User: How can a small helical binder grip a surface that mixes greasy and aromatic side chains with charges and exposed backbone? The target is ribosomal RNA large subunit methyltransferase H from Flavobacteriales.

Target sequence: MNINLIVIGKTDQAAIKTLIADYKKRINHFAKFSILEIPDVRVSKKTSTKEQKRLEAEELEKYIDKSHITILLDEKGKEYTSQQFAQLLQKQMNTGIKTLNFIIGGPFGFDQRFYDAKYPQLAFSKMTFSHQMIRIFVTEQIYRGFTILNNLPYHHN

Starting binder: QLPISYFNVELQYKAFMRMMLREAEDIIEEGKVNGEDPKEEIEELLKLGAAVIEELLEEVKKEANQ

Folding the sequences together gives this model.
């Protein structure tokens, strides 16, 4: 199974990038994992939040296929423990579908079209994180899910 | 805006520091199992963690200036 983390904007902070790359390397021992960094949309002071979300949605949709499993990472989503998330990963792997996408929205969340499409929504935490820091935590949580599935000593409950 | 940004920074630091503590515990435990001295790996973890904290602070400054 191919697992993609799709984010808006580049990870341009050196230490954050290094830490994410380390977790990505660890995940790749279990599954093919990629981080897809979509370029920021061009906005001005005249651009509404609704218009920015619309532009972001148009870019995000280029990476989504109806044959994929796509999950929104959204604080409004169902909150999962690491154990529950590990079981989610296992369930998706058992489907035979080859591609699983996790999407982090832009600073204002997702355009309404994504909610209307009824993609599953997950929250790893109800806390608000910066867009760079959330990438660390999501990537670490994916790694943790695989350690649980493989009975590795990393996860401590 | 600054009070909200300050509170958000504290929460992010706490979450990040808990993650770093778990990493340090794993390095120490692996050292016990493998008979390896964890010192160098812990030092590298602390250096990386400090750099991430600095980068978070820089990001918060950018948000405060919007």
């Amino acid at each position: 199974m191919n697992i993609n983390l799709i984010v808006i904007g580049k990870t341009d902070q050196a230490a954050i990038k290094t830490l994410i790359a380390d977790y990505k390397k660890r995940i790749n021992h279990f599954a093919k994992f990629s981080i897809l960094e979509i370029p920021d949309v061009r906005v001005s002071k005249k651009t509404s939040t609704k218009e920015q979300k619309r532009l972001e949605a148009e870019e995000l949709e280029k990476y989504i296929d109806k044959s994929h499993i796509t999950i929104l990472l959204d604080e409004k989503g169902k909150e999962y423990t690491s154990q529950q998330f590990a079981q989610l990963l296992q369930k998706q792997m058992n489907t035979g579908i080859k591609t699983l996408n996790f999407i982090i929205g832009g600073p204002f969340g997702f355009d309404q079209r994504f909610y209307d499409a009824k993609y599953p929504q997950l929250a790893f935490s109800k806390m608000t994180f910066s867009h760079q820091m959330i990438r660390i935590f999501v990537t670490e949580q994916i790694y943790r899910g695989f350690t649980i599935l493989n009975n590795l000593p990393y996860h401590h409950n | 805006q600054l009070p909200i940004s300050y509170f958000n920074v504290e929460l992010q630091y706490k979450a990040f520091m808990r993650m770093m503590l778990r990493e340090a515990e794993d390095i120490i435990e692996e050292g016990k199992v493998n008979g390896e001295d964890p010192k160098e790996e812990i030092e590298e973890l602390l250096k990386l963690g400090a750099a991430v904290i600095e980068e978070l602070l820089e990001e918060v400054k950018k948000e405060a200036n919007q």

Expert: It has to cover nonpolar surface while giving partners to any polar groups it buries. All structures and binding outcomes here are computational estimates, and none has been measured. Each step is compared with the incumbent, the best design so far.

User: What does L11K do in the binder's first helix?

Expert: L11K scores level with the starting design, which stays. Both side chains lie against target M127, so lysine's hydrocarbon stem can apparently stand in for leucine.

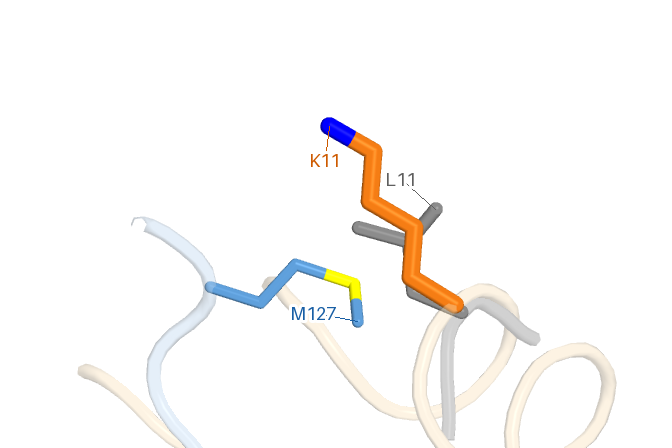
L11K beside target M127, with the old side chain gray, the new one orange and target residues blue. Throughout, dashed lines are the polar contacts of just the one model drawn; the text goes by what most predictions agree on, which may be fewer bonds.

User: And A15I+M19F+E55K?

Expert: This set is expected to reduce affinity sharply and is dropped. Originally, binder A15 touches target F129 and F137, M19 sits among target Y23, I136, F137 and E140, and E55 hydrogen-bonds to the target's A14–I16 backbone. The variant has no reliable pose. Lysine cannot accept those bonds, but the added bulk could also be responsible.

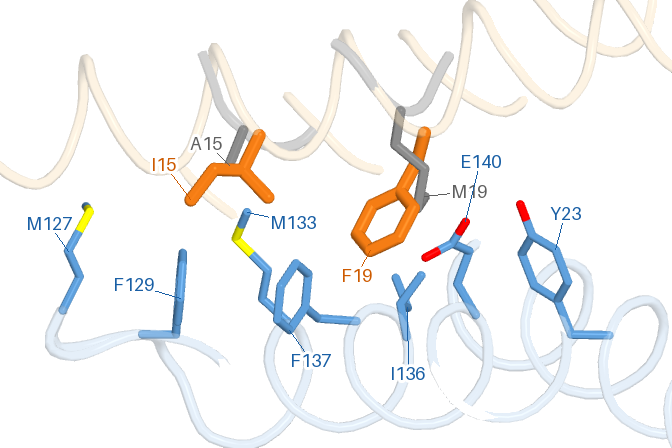
M19F and A15I near target Y23, F129, I136 and F137.

User: What about A51S, in the second helix?

Expert: A51S is expected to leave affinity about unchanged, so the incumbent stands. Either small residue only grazes target A15.

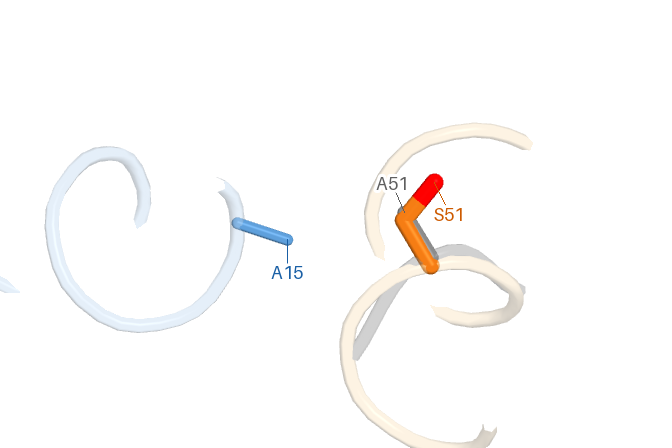
A51S beside target A15.

User: How does A15D fare?

Expert: A15D scores below the incumbent and is discarded. No dependable pose emerges, but the alanine it replaces faces target F129 and F137, where burying a carboxylate is probably costly.

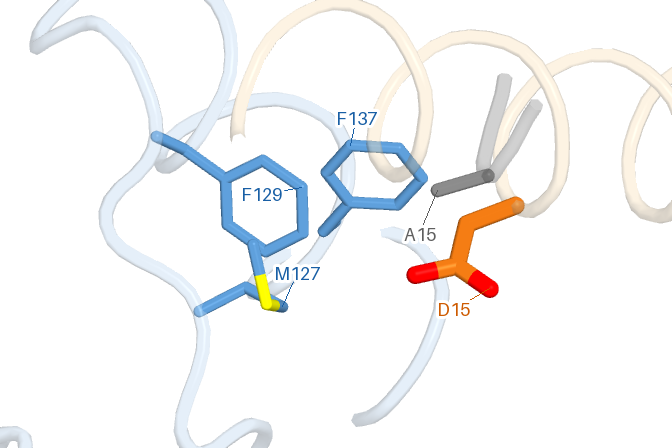
A15D near target M127, F129 and F137.

User: What comes of M19N+D26I+L56F?

Expert: The trio scores far below the incumbent and is rejected. It alters M19's largely nonpolar packing, removes D26's hydrogen-bonding group from target H156, and enlarges L56 beside target M133. With the new pose uncertain, no single mutation can be blamed.

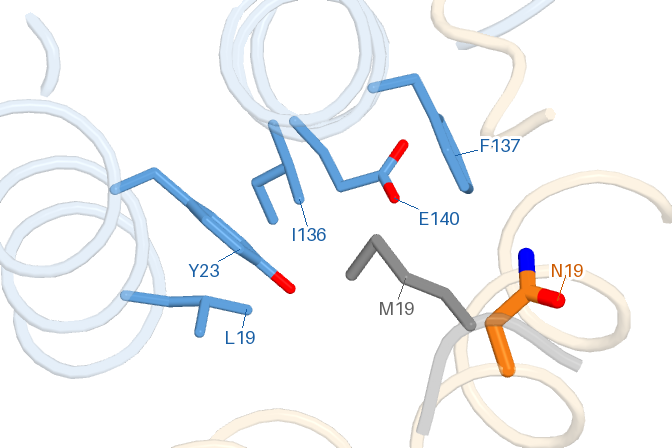
M19N, overlaid on the earlier pose, near target Y23, I136, F137 and E140.

User: And R22H+L56K+E59L?

Expert: A large drop in predicted affinity rules this out. In the incumbent, R22 forms a salt bridge with target E140, L56 touches target M133, and E59 hydrogen-bonds to target S130. Each could suffer, though the variant's placement is too uncertain to tell.

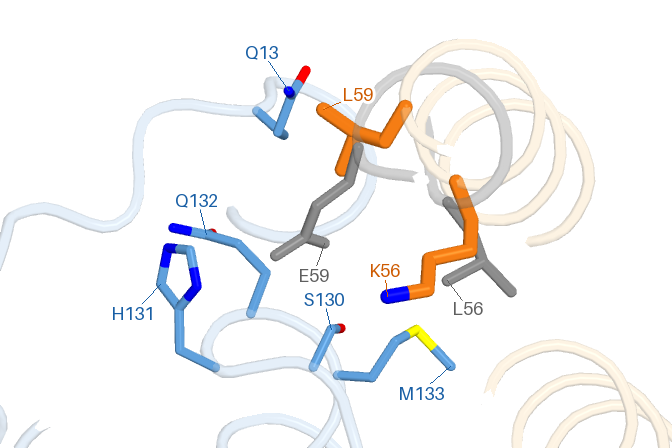
E59L and L56K, overlaid on the earlier pose, near target S130, Q132 and M133.

User: What does A15M do?

Expert: A15M is expected to enhance affinity and becomes the incumbent. Methionine meets the same target rings as alanine, F129 and F137, but its flexible, nonpolar chain probably fills the space more fully. That preference also fits aspartate's poorer showing.

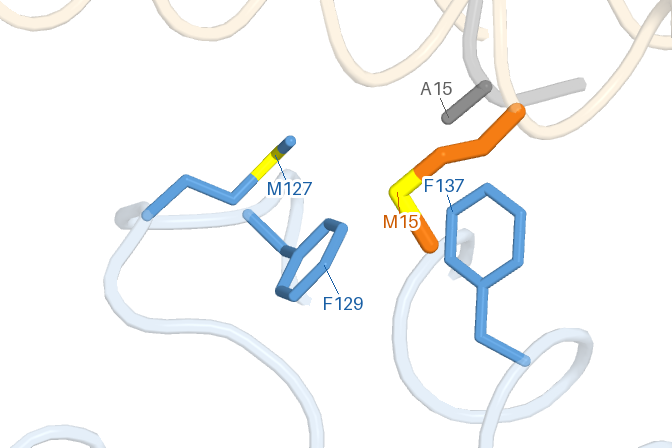
A15M near target M127, F129 and F137.

User: What about E59R?

Expert: E59R scores far below the incumbent and is set aside. Glutamate rests against target S130, whereas the arginine variant cannot be placed reliably. Extra length or reversed charge may be the cause.

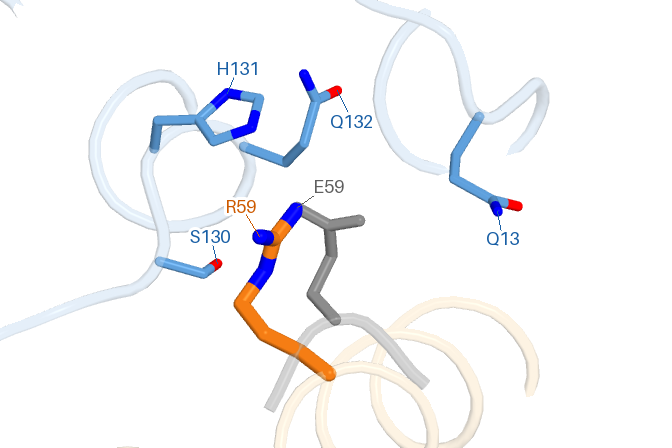
E59R near target S130, H131 and Q132.

User: How does M19A+E23L+D26M compare?

Expert: It scores above the incumbent and replaces it. Binder A19 keeps methionine's contact with target E140 but releases target Y23 and I136. L23 trades a hydrogen bond to target Y23 and a salt bridge with target R26 for packing against both. M26 reaches target L152, P153 and Y154, where aspartate only brushed Y154. Binder E30 now pairs with target R26. Broader nonpolar coverage plausibly helps, though the mutations share the credit.

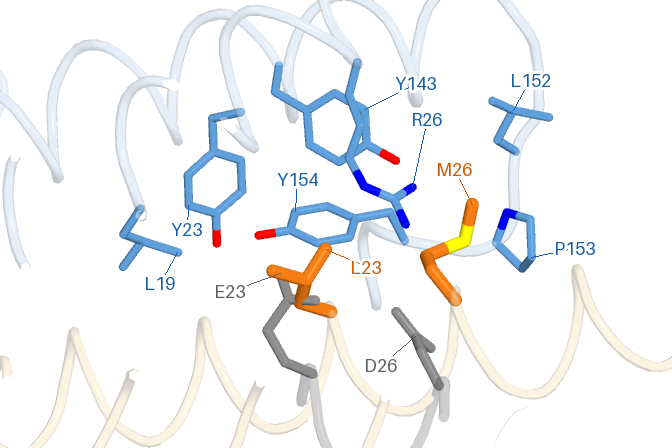
E23L and D26M near target Y23, R26, L152, P153 and Y154.

User: And E30D?

Expert: E30D is expected to reduce affinity, so glutamate stays. The salt bridge with target R26 disappears, suggesting that aspartate has the charge but lacks the reach. Binder M20 also loses target Y23.

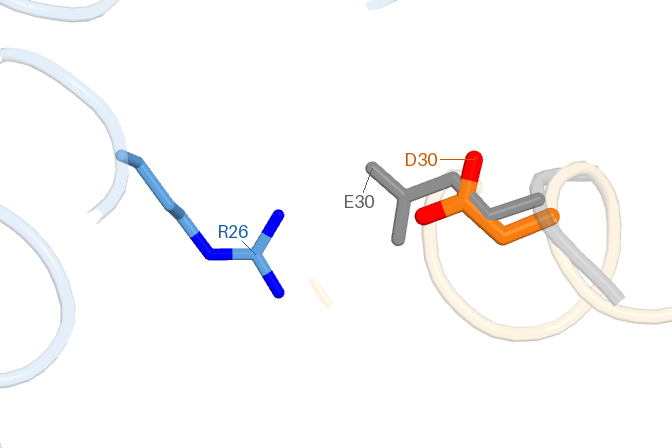
E30D near target R26.

User: What happens with A19I?

Expert: A19I scores below the incumbent, which keeps alanine. Isoleucine adds contacts with target Y23 and F137, yet binder F16 loses target I136, and M20 loses target L19 and Y23. The branched side chain may gain its own contacts at its neighbors' expense.

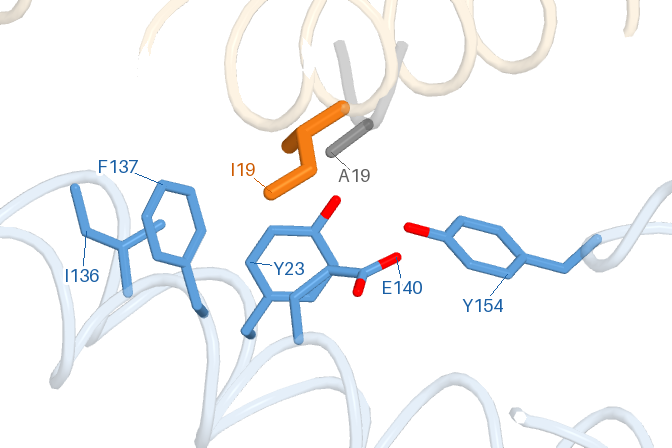
A19I among target Y23, I136, F137 and E140.

User: And A19W?

Expert: Predicted affinity falls steeply with A19W, and alanine again stays. No trustworthy pose results. As with isoleucine, crowding is a reasonable inference, here from a large ring where alanine fits against target E140.

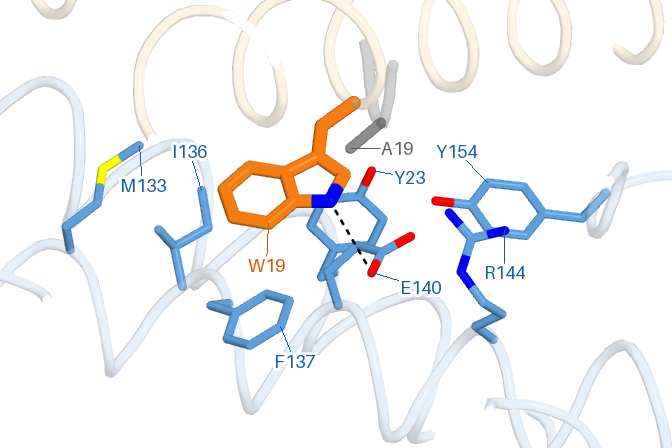
A19W among target Y23, F137, E140 and R144.

User: What does F7E+N8D+L56F do?

Expert: The combination is expected to enhance affinity and is carried forward. Binder position 7 has no lasting target contact either way. D8 retains asparagine's hydrogen bond to the target T128 backbone and adds contact with target M127. F56 extends leucine's packing from target M133 to S130, and binder Q12 gains a bond to the T128 backbone. No mutation is isolated, but L56F, also part of an earlier rejected set, is evidently tolerated here.

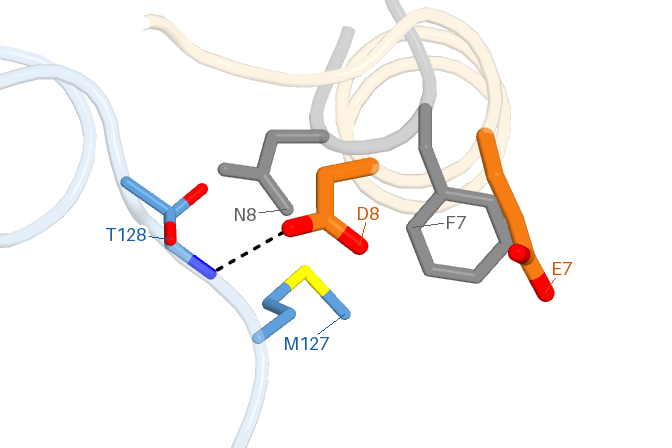
N8D and F7E, shown with target M127 and T128.

User: What about Q12S?

Expert: Q12S scores below the incumbent and is not kept. Glutamine packs against target M127, F129 and F137 while hydrogen-bonding to the backbone of target T128 and S130. Serine retains only F129, apparently too short to do both jobs, and binder D8 loses its backbone bond too.

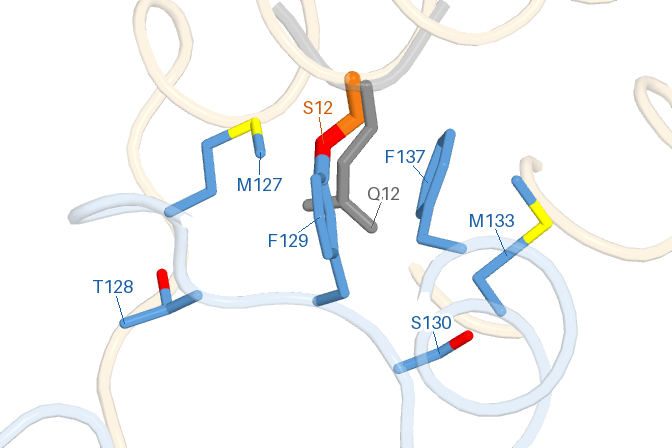
Q12S near target M127, T128, F129, S130 and F137.

User: How does A51V fare?

Expert: A51V is expected to reduce affinity greatly, so alanine remains. Valine presses on target A15, while binder E55 loses its bonds to the backbone of target A14 and A15. Since serine is tolerated, the branched bulk probably wedges the surfaces apart.

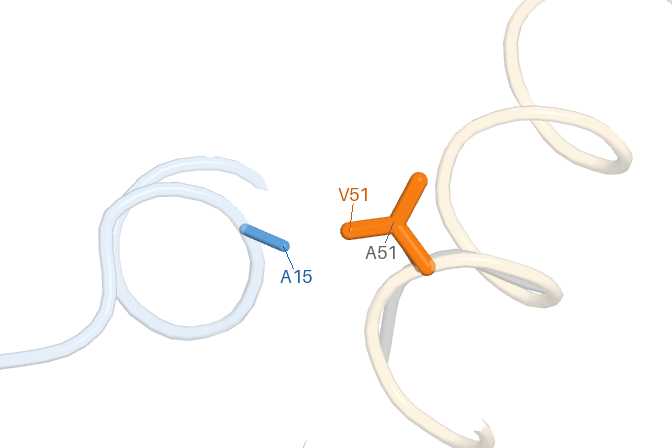
A51V beside target A15.

User: And E29Y?

Expert: E29Y scores above the incumbent and takes over. Glutamate has no steady partner, whereas tyrosine lies against target P153, and aromatic rings often pack well on proline. Binder E41 also gains a salt bridge with target R26, although D8 loses its backbone bond, so the benefit may not be purely local.

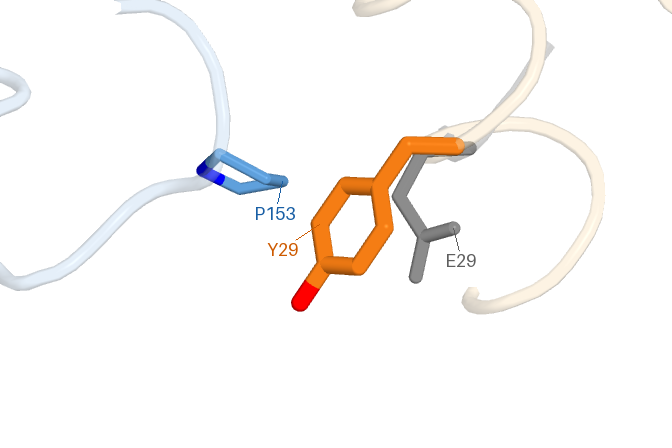
E29Y beside target P153.

User: What comes of L48M+F56K+E63D?

Expert: This set scores far below the incumbent and is dropped. Binder M48 keeps target T18 but loses leucine's contacts with target A15 and L19. K56 keeps target M133 but loses S130, and D63 gives up a faint touch on target S130 and H131. Thinner packing may explain the drop, though the contributions cannot be separated.

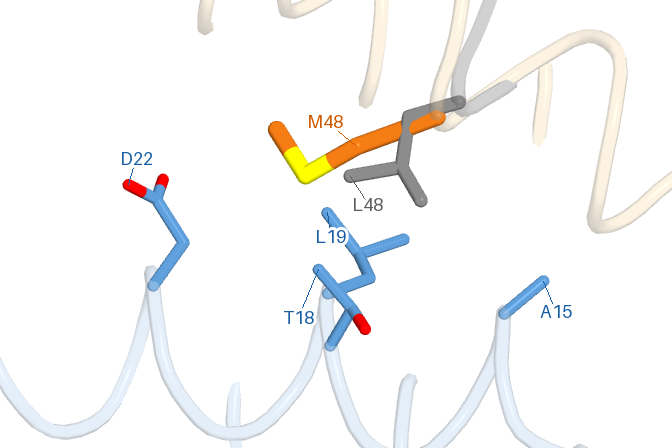
L48M near target A15, T18, L19 and D22.

User: Which design is best overall?

Expert: The one carrying F7E+N8D+A15M+M19A+E23L+D26M+E29Y+L56F. It scores far above the start, and its interface is predicted with confidence.

Final binder: QLPISYEDVELQYKMFMRAMLRLAEMIIYEGKVNGEDPKEEIEELLKLGAAVIEEFLEEVKKEANQ

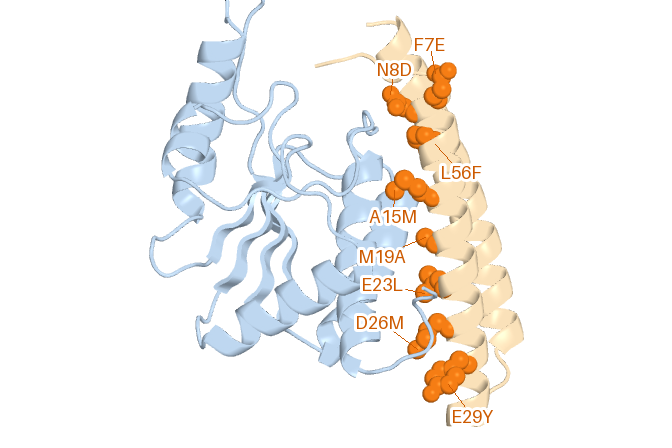
The final complex, with the target pale blue, the binder pale orange and side chains that differ from the start as orange spheres.

User: So what does this target want from a binder?

Expert: The predictions favor a nonpolar core with well-placed polar anchors. On the binder's first helix, M15 and F16 cover the patch around target M127, M133 and F137. L23, M26 and Y29 extend coverage over target Y23 and L152–Y154, although the first two are only assessed as part of a set. On the second helix, L48, V52 and F56 cover target A15, I16, L19 and M133.

The favored anchors have reach: binder Q12 to the backbone of target T128 and S130, E55 to the target's A14–I16 backbone, and E30 to target R26.

Binder positions 19 and 51 do best small, while position 11 accepts leucine or lysine. The predictions argue against aspartate at 15, arginine at 59, shortening Q12 or E30, and added bulk that gains a contact while displacing its neighbors.